Q: The target is a bacterial Imm-5-like domain-containing protein, with the sequence MRGGKKDSYMGDVGIIRKIDDIPELKDELIAAFDSKSHSHKAISCYSLLLAQHILDLTNMQPCDEINECFDISRKWQEGKARFQEARNVAFKLHRLAREEKDPIKVKVLRVMGQVAATPHVKRHALIASDYAITLINLMYPKNLEEVRKERKIQIELMKSVCCPRVPIDFN

The starting minibinder is NEDEEESPSERREEQLEDIEEELEIMKMEMNEMKKELRALMKMLKSSGGGNKKKLRKEILEVKQQLKEIKKEYEKIKKERRALKQ

The two are predicted to dock like this:
């Protein structure tokens, strides 16, 4: 059995320290994440929905490595790729983030790196969600209403993959 | 704000914070993989025989993943040290 007590480390024990968040909404997202109806593959689907939402929000064209993230994650979900292949894409994305000079693009790349790591360990989907909040903090400084909006979107996306009868279609 | 210009010192501090976050996440990841490795090795020792080959393969894969992540972790620590100078 992996993950003992519900990946309690996901409670943000100080990893992402500069985050202006709404704790009640973060807790709601975690509760949805912990739903017994969520398979590891469903959580990866959530992370891809989040990734696309972030690209839309920032009007960014995906670079090759971001396209690779979507591609390899879908293949892993279909049993056509090993999670190690997705993790290697995550390493590429995090390396790009370290080299990037635009703070907005750094956060986008950090989200994508965590999305690519989700096939390995599903907890990365929650870390990606937190990086998305740090992106909101940069785009809209000191604006908790924008944080609330983003967290509610995340909760809706997470609940959408929790219901097996709802189609999961990234195309 | 798009017209706000960051000083070189502010950009360095942001890079350091970003790298510190990455290092903490990598440490968390390595700790989880070490727990999994120990659980797999325990299962191998208690295995009745049928799954030993599969368990050995999985153990090898986790060890290889840990090695790769540890190498990257140490590289990033060197990058952090360089930024502090």
């Amino acid at each position: 059995m992996r993950g003992g007590k519900k990946d309690s480390y996901m409670g943000d024990v100080g990893i992402i320290r500069k985050i202006d968040d709404i704790p009640e909404l973060k807790d709601e997202l975690i509760a949805a994440f912990d739903s017994k109806s969520h398979s590891h593959k469903a959580i990866s689907c959530y992370s891809l929905l989040l990734a696309q939402h972030i690209l839309d929000l920032t009007n960014m064209q995906p670079c090759d490595e971001i396209n690779e993230c979507f591609d390899i994650s879908r293949k892993w979900q279909e049993g056509k790729a090993r999670f190690q292949e997705a993790r290697n894409v995550a390493f590429k994305l995090h390396r790009l983030a370290r080299e990037e000079k635009d703070p907005i693009k750094v956060k986008v790349l950090r989200v994508m790196g965590q999305v690519a790591a989700t096939p390995h360990v599903k907890r990365h989907a929650l870390i990606a969600s937190d990086y998305a909040i740090t992106l909101i903090n940069l785009m809209y400084p000191k604006n908790l209403e924008e944080v609330r909006k983003e967290r509610k979107i995340q909760i809706e996306l997470m609940k959408s993959v929790c219901c097996p009868r709802v189609p999961i279609d990234f195309n | 704000n798009e017209d706000e210009e960051e000083s070189p010192s502010e950009r360095r501090e942001e890079q350091l914070e970003d790298i510190e976050e990455e290092l903490e996440i990598m440490k968390m990841e390595m700790n989880e993989m070490k727990k999994e490795l120990r659980a797999l090795m325990k299962m191998l020792k208690s295995s009745g025989g049928g799954n030993k080959k599969k368990l050995r393969k999985e153990i090898l894969e986790v060890k290889q993943q840990l090695k790769e992540i540890k190498k990257e972790y140490e590289k990033i620590k060197k990058e952090r040290r360089a930024l502090k100078q």

A: All the structures and outcomes here are computed predictions, not measurements.

Q: The first mutant changes the binder's Glu29 to Pro and Gln65 to Pro. Glu29 hydrogen-bonds to the target's His120 and His124, and Gln65 to its Arg87. How well does this one bind?

A: Probably less well than the starting design, which remains the template. The binder shifts, leaving Pro29 against the target's Phe91 and Pro65 without a lasting partner. Proline cannot replace those hydrogen bonds, and it likely strains both helices.

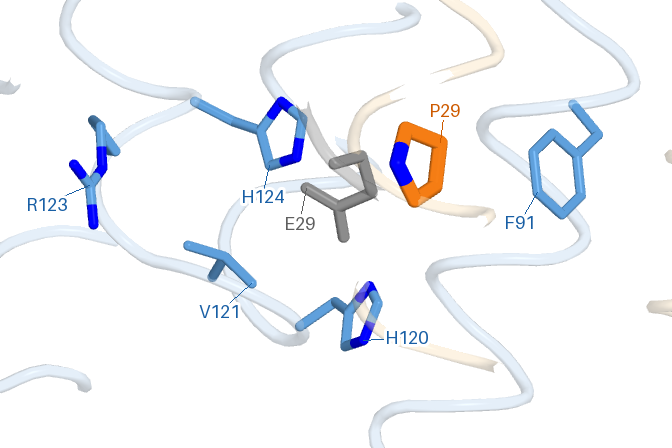
Glu29 to Pro near the target's Phe91, His120 and His124, with the old side chain gray, the new one orange and target residues blue. The close-ups each come from a single predicted structure, whose polar contacts are dashed; the description keeps to bonds found in a majority of the models.

Q: Next come Gln65 to Asn and Glu72 to Asp. Gln65 meets the target's Gln84 and Arg87, while Glu72 forms a salt bridge with its Arg98. Would I regret ordering this?

A: Probably, since predicted binding gets worse. Asn65 only grazes the target's Arg87 and Asn88, and Asp72 pairs with Arg95 instead. Each substitution keeps the chemistry but removes a carbon, which suggests that reach matters.

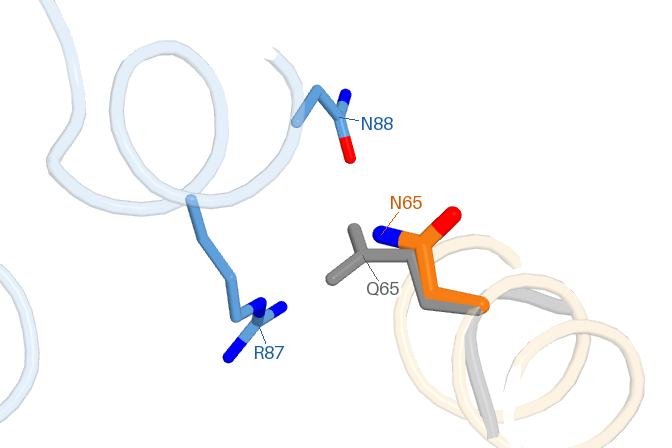
Gln65 to Asn beside the target's Arg87 and Asn88, with the old binder overlaid on the new pose.

Q: Asp18 pairs with the target's Arg110, as Glu72 does with Arg98. Does a mutant with Asp18 to Ala and Glu72 to Tyr outperform the template?

A: No, it is predicted to underperform. Ala18 has no stable contact, and Tyr72 merely brushes the target's Arg95 and Arg98. Removing acids that complement this arginine-rich surface is the likely cost.

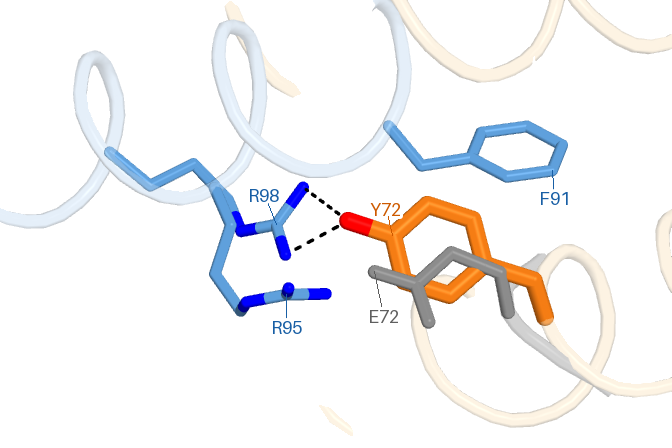
Glu72 to Tyr with the target's Phe91, Arg95 and Arg98.

Q: What about Glu24 to Tyr with Glu32 to Gln? Glu24 rests against the target's Ile15, and Glu32 has no regular partner. Is the pair an improvement or a liability?

A: A predicted liability. Tyr24 still meets Ile15, and Gln32 skims the target's Val121 and Arg123. Elsewhere, polar links to the target's Lys18, His124 and Arg87 disappear, perhaps outweighing anything the ring adds.

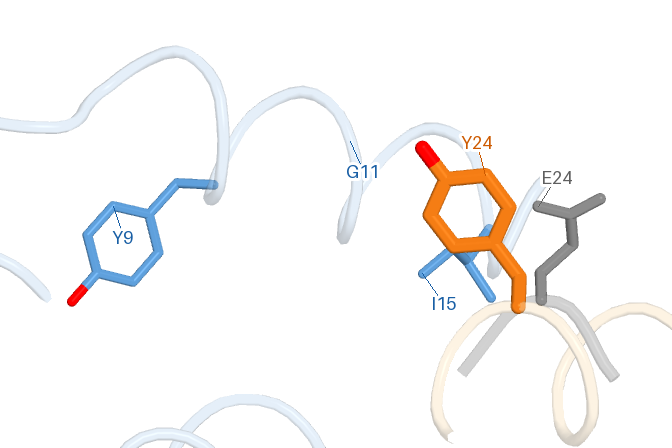
Glu24 to Tyr near the target's Tyr9, Gly11 and Ile15.

Q: Met28 lies against the target's Arg123 and Ile127, while Met33 hardly reaches its Arg87 and His120. After Met28 to Leu and Met33 to Ile, how well does the binder bind?

A: Probably better than before, so this becomes the template. Leu28 settles against the target's Met10 and Ile15, and Ile33 against His120, although Gln65 loses its hydrogen bond to Arg87. Branched, less flexible hydrophobic side chains may fit these surfaces more snugly, but neither substitution can be credited alone.

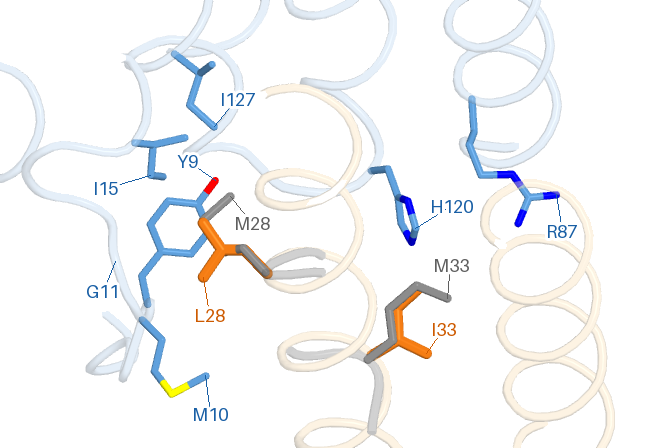
Met28 to Leu and Met33 to Ile, with the target's Met10, Ile15, His120 and Ile127.

Q: On that template, take Ile25 to Leu and Leu28 to Thr. Ile25 sits among the target's Ile15, Ile127 and Tyr131, and Leu28 touches its Met10 and Ile15. Is this an order I'd regret?

A: Likely so, as modelled binding weakens. The binder moves, Leu25 keeps Ile15 and Ile127 but loses Tyr131, and Thr28 meets the target's Tyr9 instead. Small, polar threonine plausibly covers the hydrophobic patch poorly, and leucine's shape may also contribute.

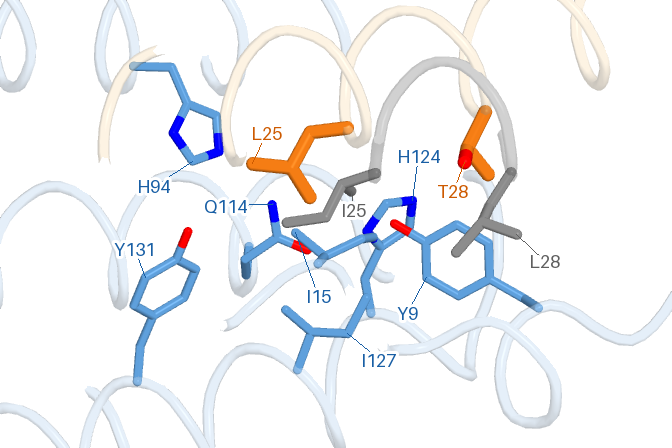
Ile25 to Leu and Leu28 to Thr, with the target's Tyr9, Ile15, Ile127 and Tyr131.

Q: Glu21 touches the target's Ile16 and hydrogen-bonds to its Tyr131, and Glu29 bonds to its His120. Would it be fair to say that Glu21 to Lys plus Glu29 to Gln beats the template?

A: No, its predicted binding falls short. Lys21 stays against Ile16 but brings positive charge close to the target's Lys107, while Gln29 leans on His124. Repulsion and the missing hydrogen bonds could both be responsible.

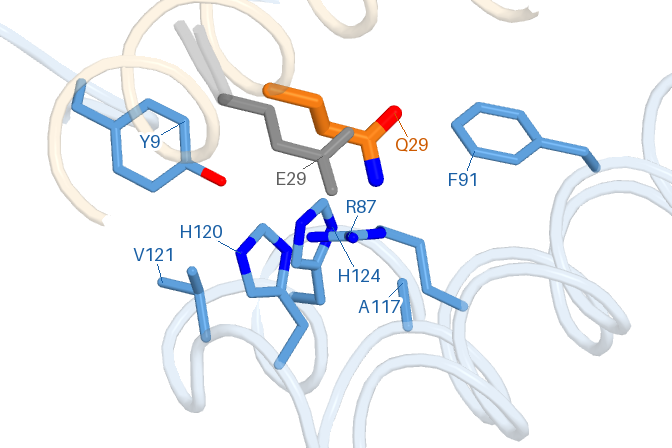
Glu29 to Gln near the target's His120, Val121 and His124.

Q: Glu22 forms salt bridges with the target's Arg98 and Arg110, and Glu32 sits near its like-charged Asp7. Do Glu22 to Asp and Glu32 to His help or hurt?

A: They hurt predicted binding badly. Asp22 keeps the salt bridges, and His32 meets the target's Val121 and His124, but the binder shifts and loses contacts with Ile16, Lys18 and Ile127. The shorter acid may pull the helix out of place to reach the arginines, though His32 could also be involved.

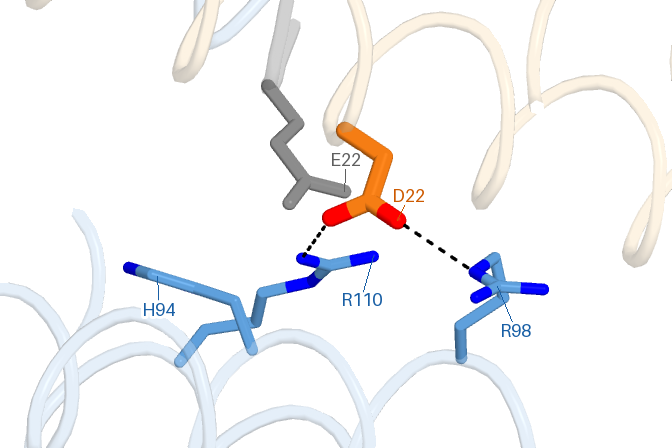
Glu22 to Asp with the target's His94, Arg98 and Arg110.

Q: Now Val62 to Asp and Ile76 to Val. Val62 makes no consistent target contact, and Ile76 lies against the target's Arg98. How does binding compare?

A: It is expected to improve, and this mutant becomes the template. Asp62 also lacks a partner, and Val76 still meets Arg98, so these contacts don't explain the gain. A subtle resettling may: Glu22 now touches the target's His94, Glu29 reaches Val121, and Gln65 regains its bond to Arg87.

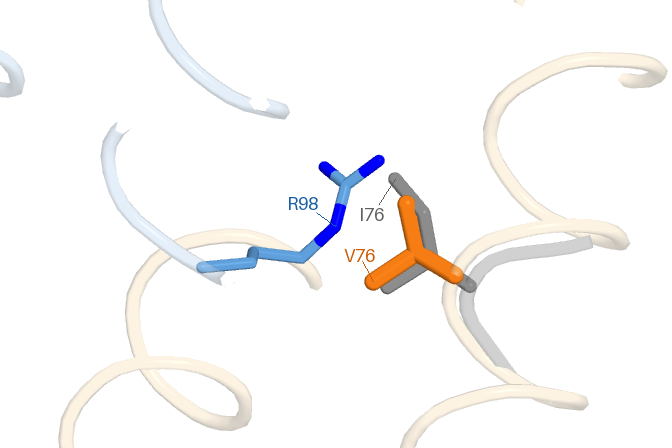
Ile76 to Val beside the target's Arg98.

Q: Glu68 forms a salt bridge with the target's Arg87, and Ile69 rests against that arginine. Would I be sorry to order Glu68 to Lys with Ile69 to Leu?

A: Probably, because computed binding declines. Lys68 only brushes the target's Asn88, Leu69 meets Phe91 instead, and the recently gained His94 and Val121 contacts vanish. Placing a positive charge near Arg87 may be unfavorable, though the leucine could matter too.

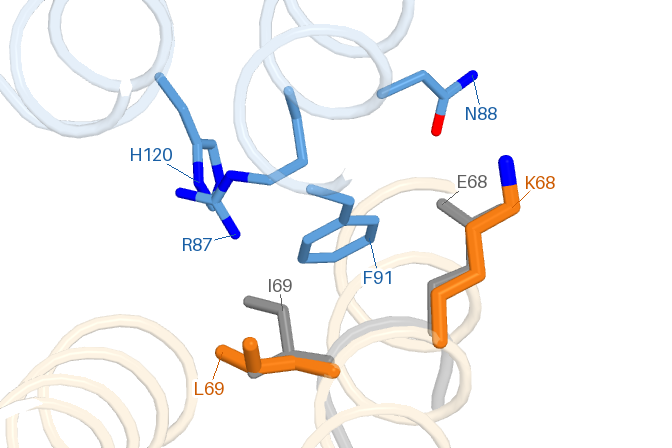
Ile69 to Leu and Glu68 to Lys, with the target's Arg87, Asn88 and Phe91.

Q: Consider Glu22 to Pro and Gln65 to Leu. Glu22 engages the target's His94, Arg98 and Arg110, and Gln65 touches its Phe83 and Gln84 while bonding to Arg87. Does this mutant outdo the template?

A: No, it is predicted to do far worse. The pose changes, with Pro22 against Arg98, Leu65 against Arg87, and Asp18 parted from the target's Arg110. Neither new side chain can form the old polar bonds, and proline probably disturbs the helix.

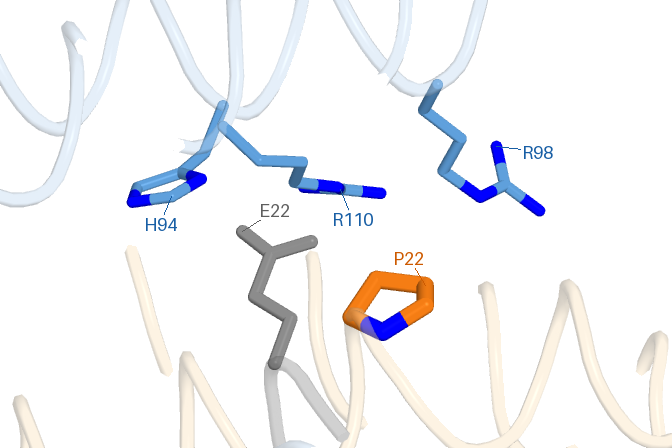
Glu22 to Pro near the target's His94, Arg98 and Arg110.

Q: Gln15 just grazes the target's Arg98, while Glu72 pairs with it and lies against the target's Phe91. Are Gln15 to Tyr and Glu72 to Ile an asset or a liability?

A: A liability, in the prediction. The binder shifts, Tyr15 remains marginal, and Ile72 scarcely reaches Phe91 or Arg98. A hydrophobic side chain apparently does not make up for the lost salt bridge.

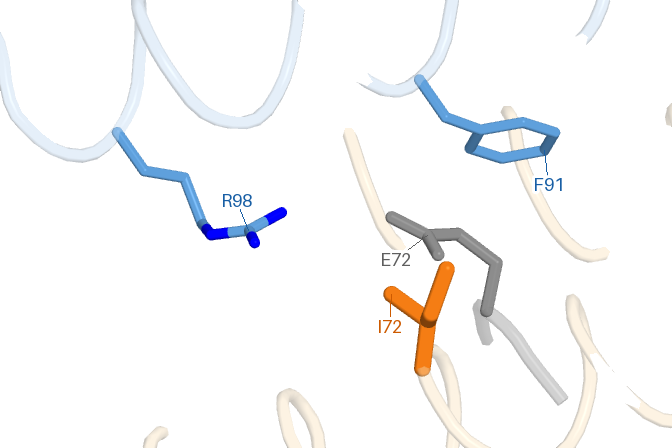
Glu72 to Ile with the target's Phe91 and Arg98.

Q: Leu28 contacts the target's Met10 and Ile15, and Glu68 pairs with its Arg87. How well does a mutant with Leu28 to Ile and Glu68 to Tyr bind?

A: Probably about as well as the template, which stays. In a shifted pose, Ile28 keeps Ile15, while Tyr68 rests on the target's Phe91 and hydrogen-bonds to Arg95. These new contacts may offset the losses, so the salt bridge at 68 seems replaceable.

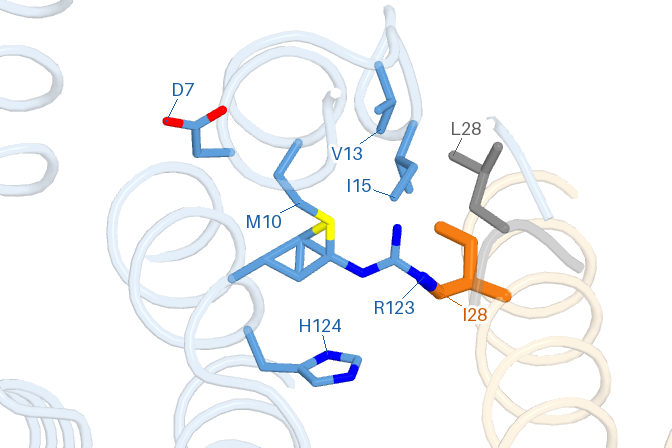
Leu28 to Ile near the target's Met10, Val13 and Ile15.

Q: Glu22 and Glu72 both pair with the target's Arg98, and Glu22 also with its Arg110. Would I regret Glu22 to Ile with Glu72 to Ala?

A: Very likely, since predicted binding drops sharply. The binder repositions, Ile22 touches the target's His94 and Arg110, and Ala72 holds no contact. Stripping away acids that balance the arginines probably undermines the interface.

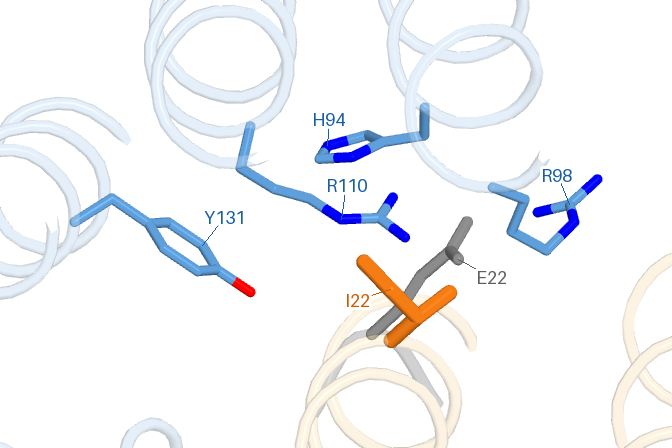
Glu22 to Ile with the target's His94, Arg98 and Arg110.

Q: Ile25 nestles against the target's Ile15, Ile127 and Tyr131, and Glu72 engages its Phe91 and Arg98. Do Ile25 to Asn and Glu72 to Val surpass the template?

A: No, modelled binding is weaker. In an altered pose, Asn25 keeps Ile15 and hydrogen-bonds to the target's Gln114, while Val72 finds no lasting partner. That bond apparently cannot repay the lost hydrophobic contact and salt bridge.

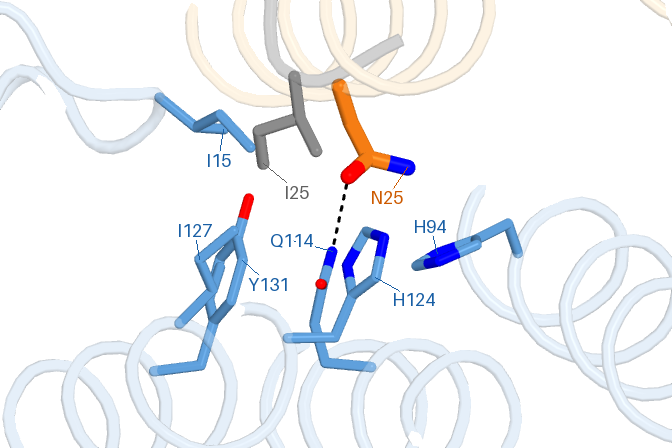
Ile25 to Asn near the target's Ile15, Gln114, Ile127 and Tyr131.

Q: Which design is best overall?

A: The one carrying Met28 to Leu, Met33 to Ile, Val62 to Asp and Ile76 to Val. It is predicted to bind better than the start, with a confidently modelled interface, and its sequence is NEDEEESPSERREEQLEDIEEELEIMKLEMNEIKKELRALMKMLKSSGGGNKKKLRKEILEDKQQLKEIKKEYEKVKKERRALKQ

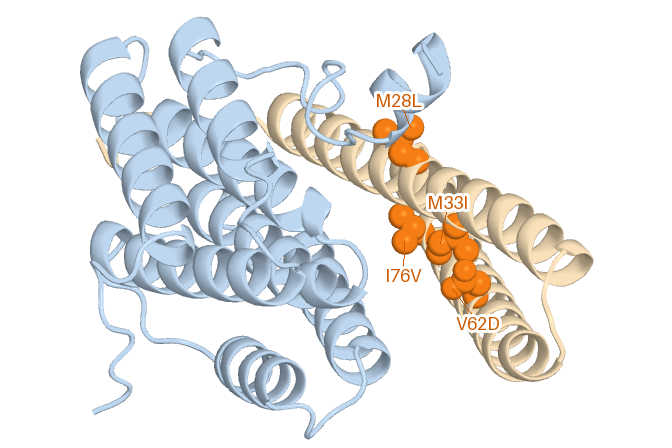
The final complex, with the target pale blue, the binder pale orange and side chains that differ from the start as orange spheres.

Q: What does this target want from a binder?

A: The predictions favor acids facing its arginines, beside a well-fitted hydrophobic patch, though paired substitutions leave individual roles uncertain. The binder's Glu22, bridging the target's Arg98 and Arg110, looks most important: every mutant replacing it fares far worse, even with aspartate. Glu72 also appears to need both charge and length to engage Arg98, with Asp18 and Glu79 adding to this charged network.

On the hydrophobic side, they favor the binder's Ile25 against the target's Ile15, Ile127 and Tyr131, leucine or perhaps isoleucine at 28, and Ile33 against His120. Polar support comes from Glu21 to the target's Tyr131, Glu29 to its His120 and His124, and Gln65 to its Arg87, while position 68 seems to accept glutamate or tyrosine.

They argue against helix prolines, lysines near the target's positive charges, shortened or uncharged side chains at 22 and 72, and small polar residues at 25 and 28.